The target is tubulin-specific chaperone A, a small helical protein that assists β-tubulin folding. The site is a helical face with a stretch rich in arginine and lysine, next to a patch where glutamates flank methionine and tyrosine.

Target sequence: MSDPRIRILKIKTGVVKRLAKEKVTYEKEAAQQRERIQKLKEQDKDGYDIKKQEEVLQESLMMVPDCQRRLAKAFEELKKILDTEQDLKEIEDYIEAEKILQEAEAQLPKEGEIMEMC

Starting minibinder, 71 residues: GPESPEALRARALRLARRAYEKAERRLRAGEDEPKMKAALARLKFLMRYLNEVDDVYELEGVIEEIEELAQ

Predicted structure:
Amino acid sequence: MSDPRIRILKIKTGVVKRLAKEKVTYEKEAAQQRERIQKLKEQDKDGYDIKKQEEVLQESLMMVPDCQRRLAKAFEELKKILDTEQDLKEIEDYIEAEKILQEAEAQLPKEGEIMEMC
Amino acid sequence: GPESPEALRARALRLARRAYEKAERRLRAGEDEPKMKAALARLKFLMRYLNEVDDVYELEGVIEEIEELAQ
Repeated sequence: MSDPRIRILKIKTGVVKRLAKEKVTYEKEAAQQRERIQKLKEQDKDGYDIKKQEEVLQESLMMVPDCQRRLAKAFEELKKILDTEQDLKEIEDYIEAEKILQEAEAQLPKEGEIMEMC
Repeated sequence: GPESPEALRARALRLARRAYEKAERRLRAGEDEPKMKAALARLKFLMRYLNEVDDVYELEGVIEEIEELAQ
């Protein structure tokens, strides 16, 4: 790497991209598990089986706030880099980072949505 | 010299397995159960994710998170 700012930019962009994808995955898993539990309750299934599925749901629910917190931190770090390194703004990696920030913004916690699960 | 993607992935997987074993021990010892359970779940995800990543910069970002989880 000839310019260390470009290396850092690439790494931090990848972190934001990964955490946004990971958050969506946990949210989908929790929603699917919640529906599965509801169906088991409607069928009068064994309470032990339902309790096991509720434990799995709880694990997924715990992962979302943690991932969201990590995503928010990574988002702000990348945004600060872009605000500071504007002489790089025509470089492909900078443009990609802007795109990734725009896409990840929908995944950020909104006011009052931060959950403290741990 | 710079590590190849294959070498980074192998190192990341070794680090993830060690972090996972450490979190398991801490969980068994009764240390901060919610945090350790979250770390175990995240490390399992990262180990699967590592098998699909070829980009050096993404691999280095994953290593950073693994090292944080190991603390």

All structures and outcomes here are computed predictions, and real binding may differ.

The binder presents its second and third helices. From helix 2, Ala41 and Arg42 rest on target Met63, Phe45 on Glu22, and Tyr49 on Arg18. Helix 3 lays Tyr57 across target Arg7, Lys10 and Ile11, and pairs glutamates with the target's basic residues. This design is our initial running best.

The first mutant combines p.Leu46Asn and p.Glu60Ile. Leu46 only grazes target Arg18, while Glu60 forms a salt bridge with Arg7 and touches Ile11. This variant is predicted to bind much more weakly than the running best. It has no reliable modelled placement, so contacts cannot tell us which mutation is responsible.

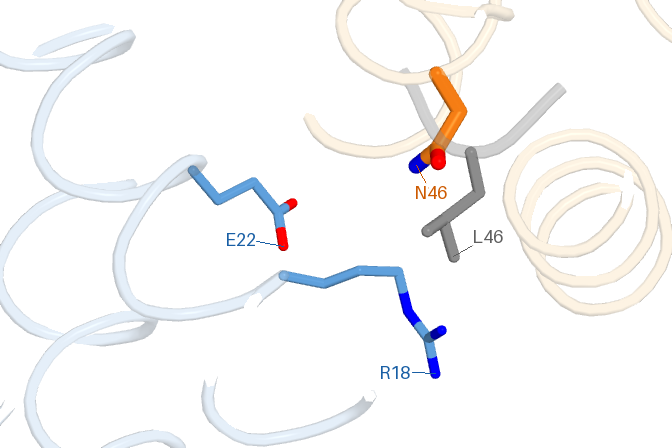
Binder p.Leu46Asn near target Arg18 and Glu22, with the old side chain gray, the new one orange and target residues blue. Dashes in these pictures mark polar contacts in a single prediction; some don't hold up in repeat predictions, and the text doesn't count them.

Next come p.Lys44Arg and p.Leu46Tyr, where Lys44 has no stable target partner and Leu46 just reaches Arg18. As for binding, the prediction is a much tighter hold, and both mutations are carried forward. Yet Arg44 finds no lasting partner, and Tyr46 only brushes target Arg18, Glu22 and Arg70. The binder shifts: its Lys37 now pairs with target Glu59, and its Arg42 moves off Arg18 and Glu22 to lie against Arg70. The gain may come from this reseating.

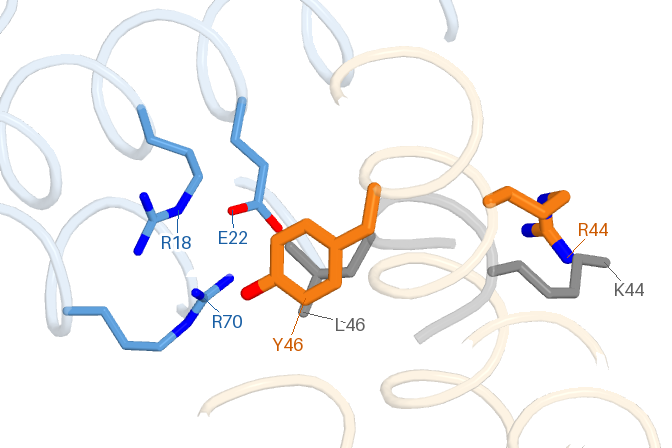
Binder p.Leu46Tyr and p.Lys44Arg with target Arg18, Glu22 and Arg70.

Binder Phe45 now lies among target Arg18, Lys21, Glu22 and Thr25, while Glu58 touches Gly14 and pairs with Lys17. If we introduce p.Phe45Pro and p.Glu58Tyr, we expect far looser binding. In a shifted pose, Pro45 meets target Tyr26, Tyr58 lies along Lys17, Arg18 and Lys21, and the bridge to Glu59 is gone. Proline removes a broad ring and probably strains helix 2, though Tyr58 may share the blame.

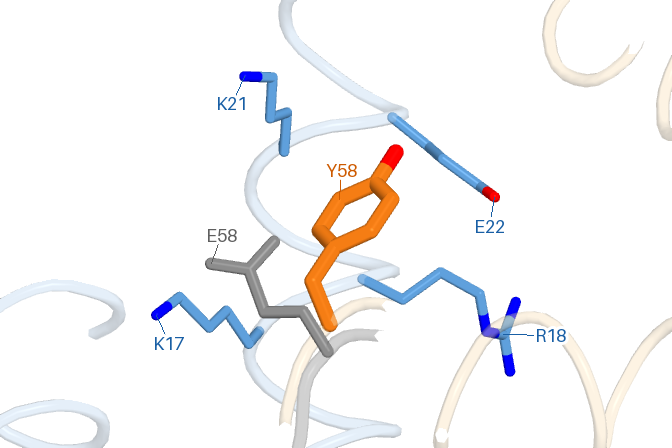
Binder p.Glu58Tyr with target Lys17, Arg18, Lys21 and Glu22, the old binder superposed on the new pose.

The pair p.Phe45Ile and p.Tyr57Trp changes that same phenylalanine and the tyrosine covering target Arg7, Lys10 and Ile11. Introduce them and what you get is a steep predicted decline in binding. No dependable pose emerges. Both replacements are hydrophobic, so shape may matter at one or both positions.

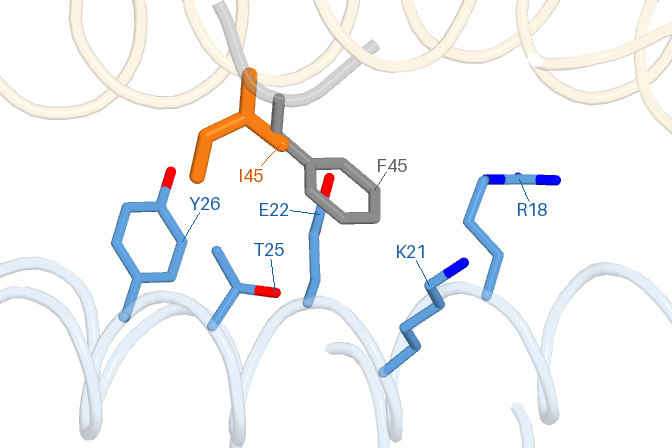
Binder p.Phe45Ile with target Arg18, Lys21, Glu22, Thr25 and Tyr26.

Let's talk about p.Arg42Gln with p.Val62Asp. Arg42 leans on target Met63 and, despite the like charge, Arg70; Val62 sits against Arg18. The pair is predicted to hurt binding badly. Gln42 hydrogen-bonds to target Arg70 and Asp62 forms a salt bridge with Arg18, which looks attractive on paper. Perhaps these bonds cannot repay the lost packing on Met63 and the cost of stripping water from polar groups.

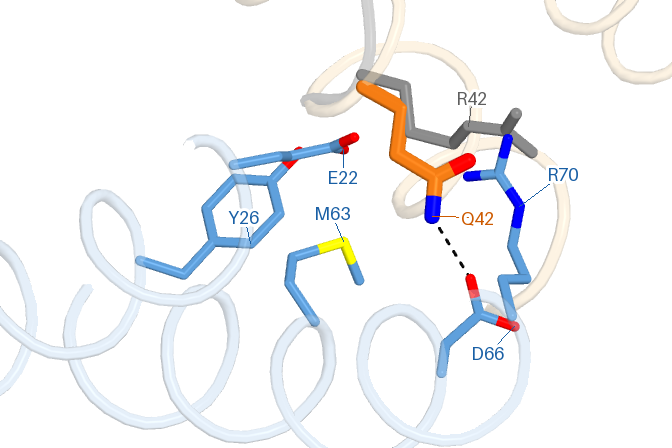
Binder p.Arg42Gln with target Glu22, Tyr26, Met63, Asp66 and Arg70.

With p.Arg42Tyr and p.Val62Glu, the same contacts to target Met63, Arg70 and Arg18 are in play. This variant is expected to show far weaker binding than the running best. It cannot be placed with confidence, so I can only suggest that a carboxylate at 62, the loss of arginine at 42, or both suit this surface poorly.

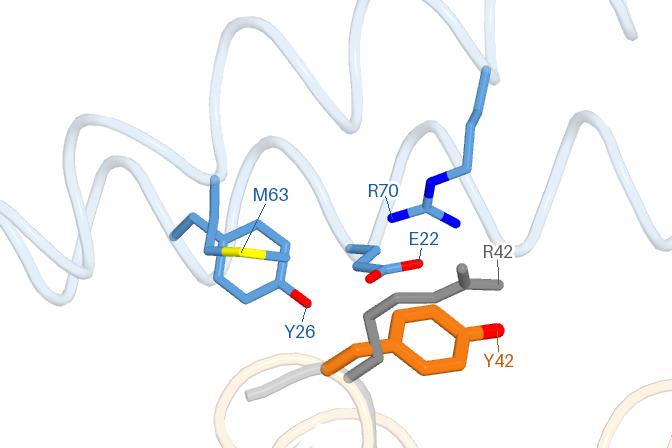
Binder p.Arg42Tyr superposed on the earlier design's pose, with target Glu22, Tyr26, Met63 and Arg70.

On helix 3, p.Glu58Phe replaces the partner of target Gly14 and Lys17, and p.Gly61Ser adds a side chain where the binder skims Arg18. For this pair, the modelled hold on the target is much looser. There is no trustworthy pose to inspect, but both mutations add bulk where the helices approach closely, so crowding is plausible.

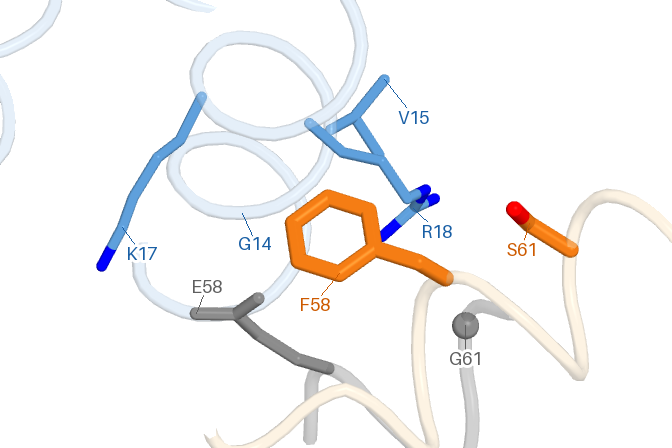
Binder p.Glu58Phe and p.Gly61Ser superposed on the earlier design's pose, with target Gly14, Val15, Lys17 and Arg18.

Binder Glu65 pairs with target Arg18, which Phe45 also covers along with Lys21, Glu22 and Thr25. If we introduce p.Phe45Asn and p.Glu65Gln, we expect looser binding. Asn45 hydrogen-bonds to target Tyr26 and Gln65 touches Val15. The binder slides, trading salt bridges to target Glu29 and Glu59 for others to Glu22 and Asp66. Apparently that does not compensate for losing the ring and the charge together.

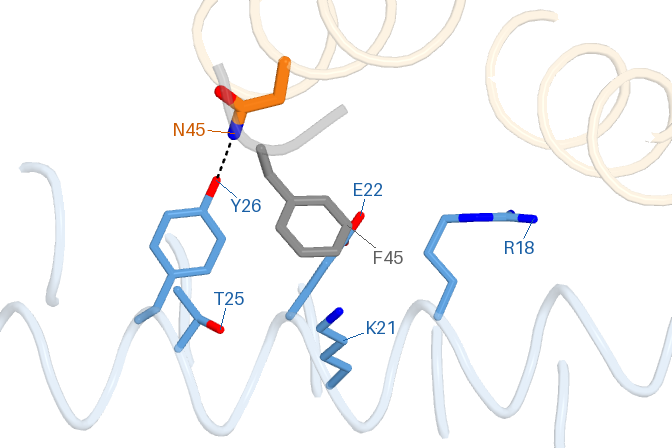
Binder p.Phe45Asn with target Arg18, Lys21, Glu22, Thr25 and Tyr26.

On helix 2, Ala38 nestles against target Met63, and Tyr49 lies over Arg18 and Lys21. Introduce p.Ala38Ile and p.Tyr49Thr and you get a large drop in computed binding. Ile38 meets target Met62 instead, Thr49 keeps no regular contact, and binder Phe45 comes off Arg18. Threonine is probably too short to replace the ring, and isoleucine may be too bulky for the alanine's place.

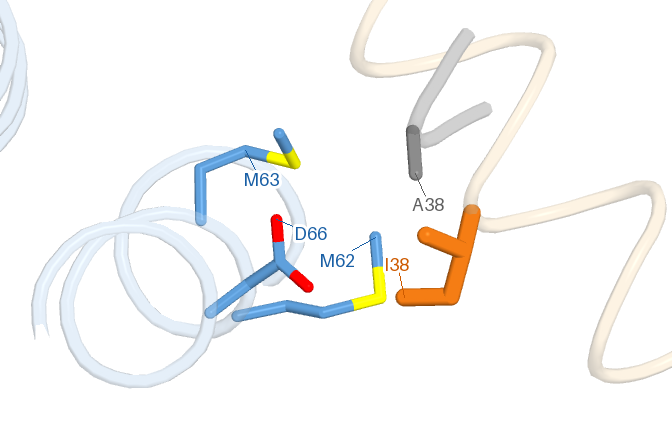
Binder p.Ala38Ile with target Met62, Met63 and Asp66.

Consider p.Pro2Glu, in a loop with no persistent target contact, together with p.Tyr57Asp, at the ring spanning target Arg7, Lys10 and Ile11. They hurt predicted binding. Glu2 stays unengaged, Asp57 keeps only a salt bridge to target Lys10, and neighboring Glu58 loses its bridge to Lys17. A charge pair seems a poor substitute for broad packing, although the loop mutation is not tested alone.

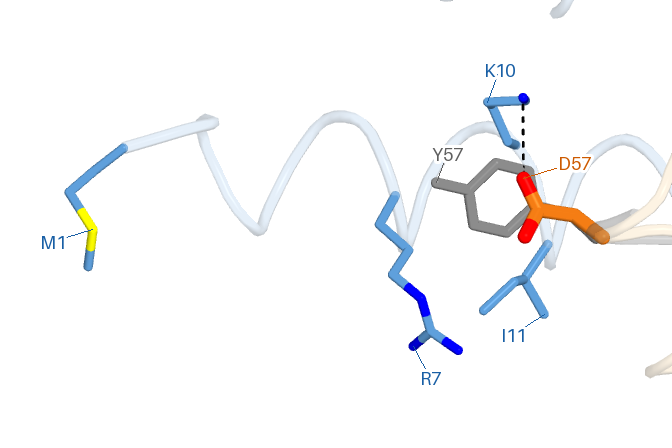
Binder p.Tyr57Asp with target Met1, Arg7, Lys10 and Ile11.

Another mutant joins p.Tyr57Gln, at that same ring, to p.Lys37Arg, at the lysine that rests on and pairs with target Glu59. It is expected to bind more weakly than the running best. Arg37 retains the salt bridge without the packing, Gln57 reaches only target Ile11, and the bridge to Lys17 again disappears. Thinner packing at both ends of the interface is the likely cost.

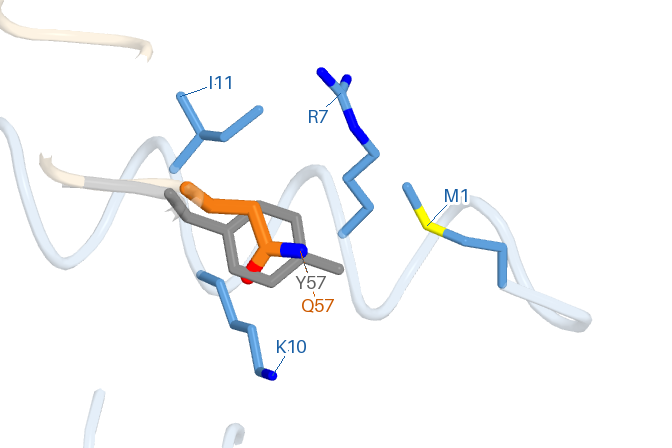
Binder p.Tyr57Gln with target Met1, Arg7, Lys10 and Ile11.

Then p.Tyr57Ser shrinks the side chain over target Arg7, Lys10 and Ile11, while p.Val62Tyr enlarges the one against Arg18. Here the prediction is much looser binding. Ser57 loses steady touch with the target, whereas Tyr62 stays on Arg18 and hydrogen-bonds to Glu22. The pose moves, pulling binder Lys37 off Glu59 and Ala38 off Met63. I suspect a lost anchor, added bulk, or both.

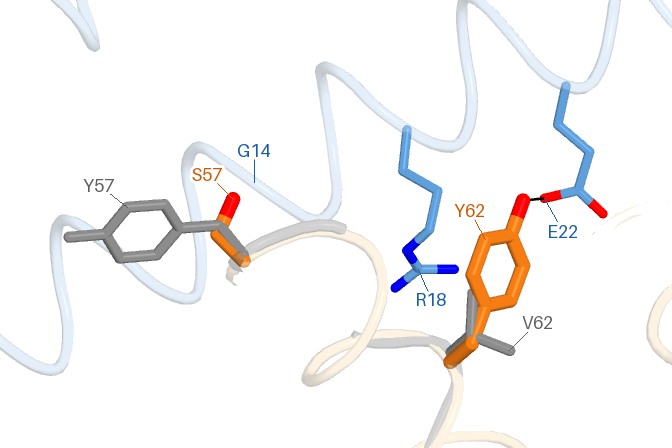
Binder p.Tyr57Ser and p.Val62Tyr with target Gly14, Arg18 and Glu22, the old binder superposed on the new pose.

Back on helix 2, Lys37 pairs with target Glu59 and Ala41 touches Met63. If we introduce p.Lys37Asn and p.Ala41His, we expect roughly steady binding, and the running best stands. Both new side chains lie against target Glu59 and hydrogen-bond to it, and His41 keeps the Met63 contact. These interactions plausibly offset the missing salt bridge.

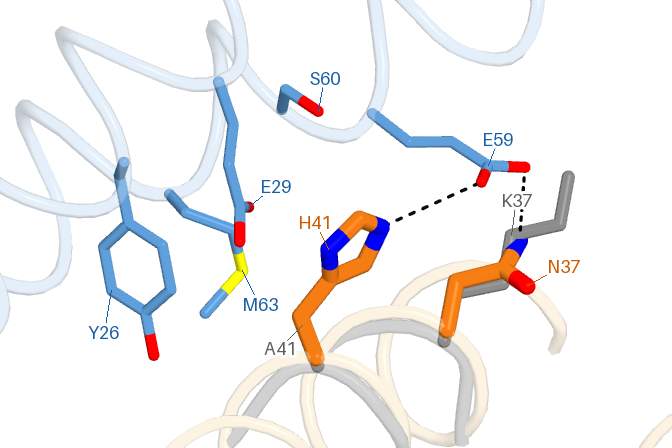
Binder p.Ala41His and p.Lys37Asn with target Tyr26, Glu29, Glu59, Ser60 and Met63.

The mutation p.Arg42Asp reverses the charge beside target Met63 and Arg70, and p.Glu65Tyr replaces the acid paired with Arg18. Introduce both and you get a sharp decline in modelled binding. The binder docks differently altogether, with Asp42 bridging to target Arg7, and Tyr65 lying on Lys10 and Ile11 and hydrogen-bonding to the Lys10 backbone. This suggests that one or both original residues help set the binder's register.

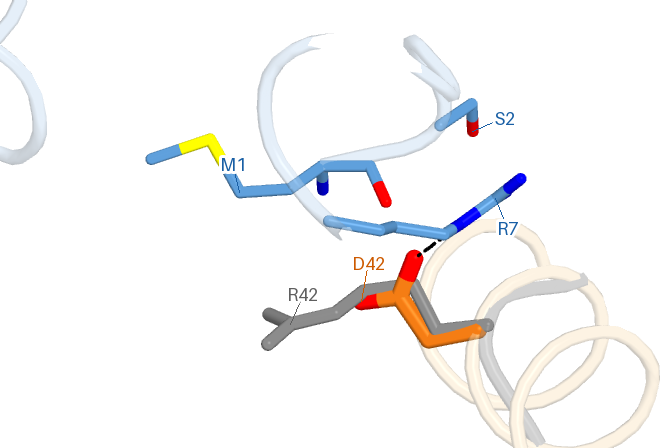
Binder p.Arg42Asp with target Met1, Ser2 and Arg7, the old binder superposed on the new pose.

Let's turn to p.Ala41Met and p.Glu60Asp, which lengthen the side chain on target Met63 and shorten the one paired with Arg7. Predicted binding hardly changes, and this mutant is not kept. Met41 spreads over target Tyr26, Ser60 and Met63, and binder Arg44 gains a bridge to Glu29, but Asp60 lets go of Arg7. A gain and a loss may cancel, or each may be small.

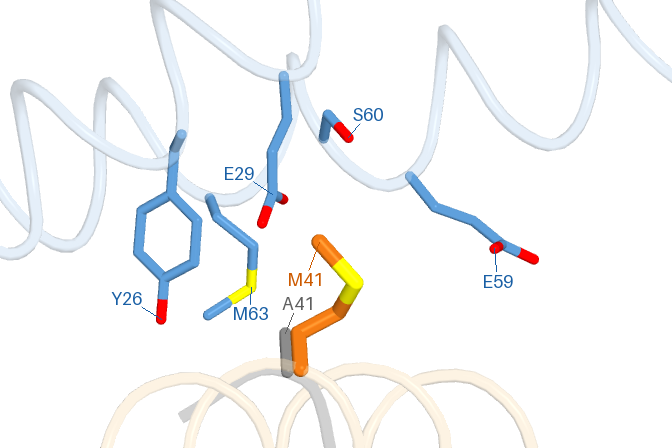
Binder p.Ala41Met with target Tyr26, Glu29, Glu59, Ser60 and Met63.

Now p.Ala41Met, at the alanine on target Met63, comes with p.Tyr46Asn, at the ring that brushes Arg18, Glu22 and Arg70. This variant is predicted to bind more strongly than the running best, and takes its place. Met41 fits against target Tyr26, Glu59 and Met63, and Asn46 hydrogen-bonds to Arg18. Binder Glu65 gains a bridge to target Arg70, though it also nears the like-charged Glu22, and Lys37 keeps only its charge pairing with Glu59. Fuller packing at 41 and a compact polar group at 46 may both contribute; neither is isolated.

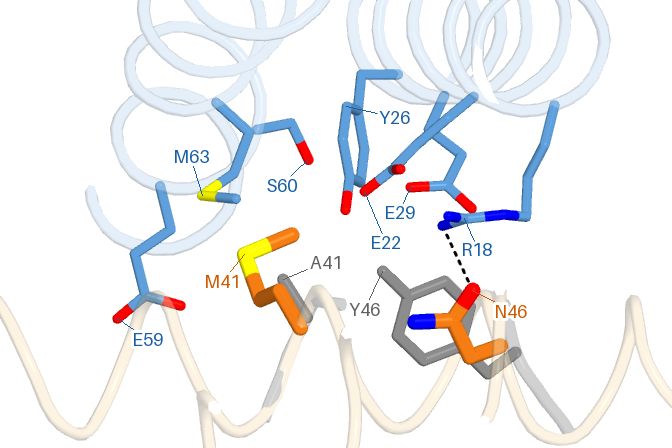
Binder p.Ala41Met and p.Tyr46Asn with target Arg18, Glu22, Tyr26, Glu29, Glu59, Ser60 and Met63.

That mutant is the best overall, differing from the start by p.Ala41Met, p.Lys44Arg and p.Leu46Asn. Its interface is confidently modelled, and its predicted binding is far better than the starting design's.

Final sequence: GPESPEALRARALRLARRAYEKAERRLRAGEDEPKMKAALMRLRFNMRYLNEVDDVYELEGVIEEIEELAQ

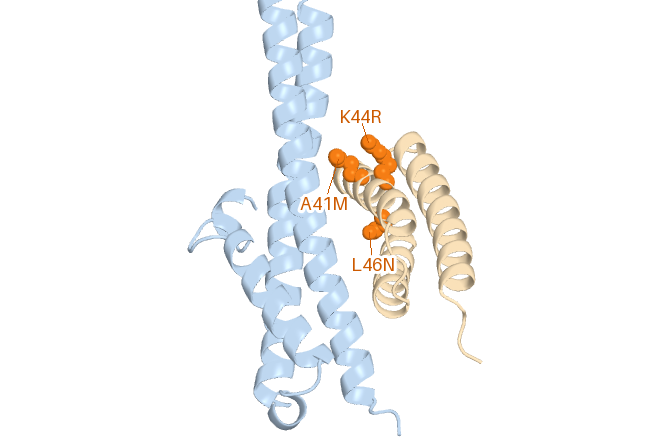
The whole final complex, with the target pale blue, the binder pale orange and side chains that differ from the start as orange spheres.

What the predictions favor, then, is a binder that lays aromatic rings along the target's long charged side chains: Phe45 and Tyr49 over Arg18 and Lys21, and Tyr57 over Arg7, Lys10 and nearby Ile11. Around target Met63 they favor a small Ala38, a long Arg42 and a flexible, hydrophobic Met41, at a position that also accommodates histidine. Target Arg18 is met by a compact, nonpolar Val62 and by Asn46, although that asparagine fares badly when combined with Ile60. Salt bridges complete the interface, from binder Lys37 to target Glu59, Glu52 to Lys21, Glu58 to Lys17, Glu60 to Arg7, and Glu65 to Arg18 and Arg70. Those from 37 and 60 appear dispensable when other contacts are gained.

Because the mutations all come in pairs, these preferences are inferences. With that caution, the predictions argue against removing the rings at 45, 49 and 57, putting proline within helix 2, adding bulk at 38, 58 or 61, and replacing Arg42, Val62 or Glu65. Above all, they disfavor giving up broad packing in exchange for a hydrogen bond or salt bridge.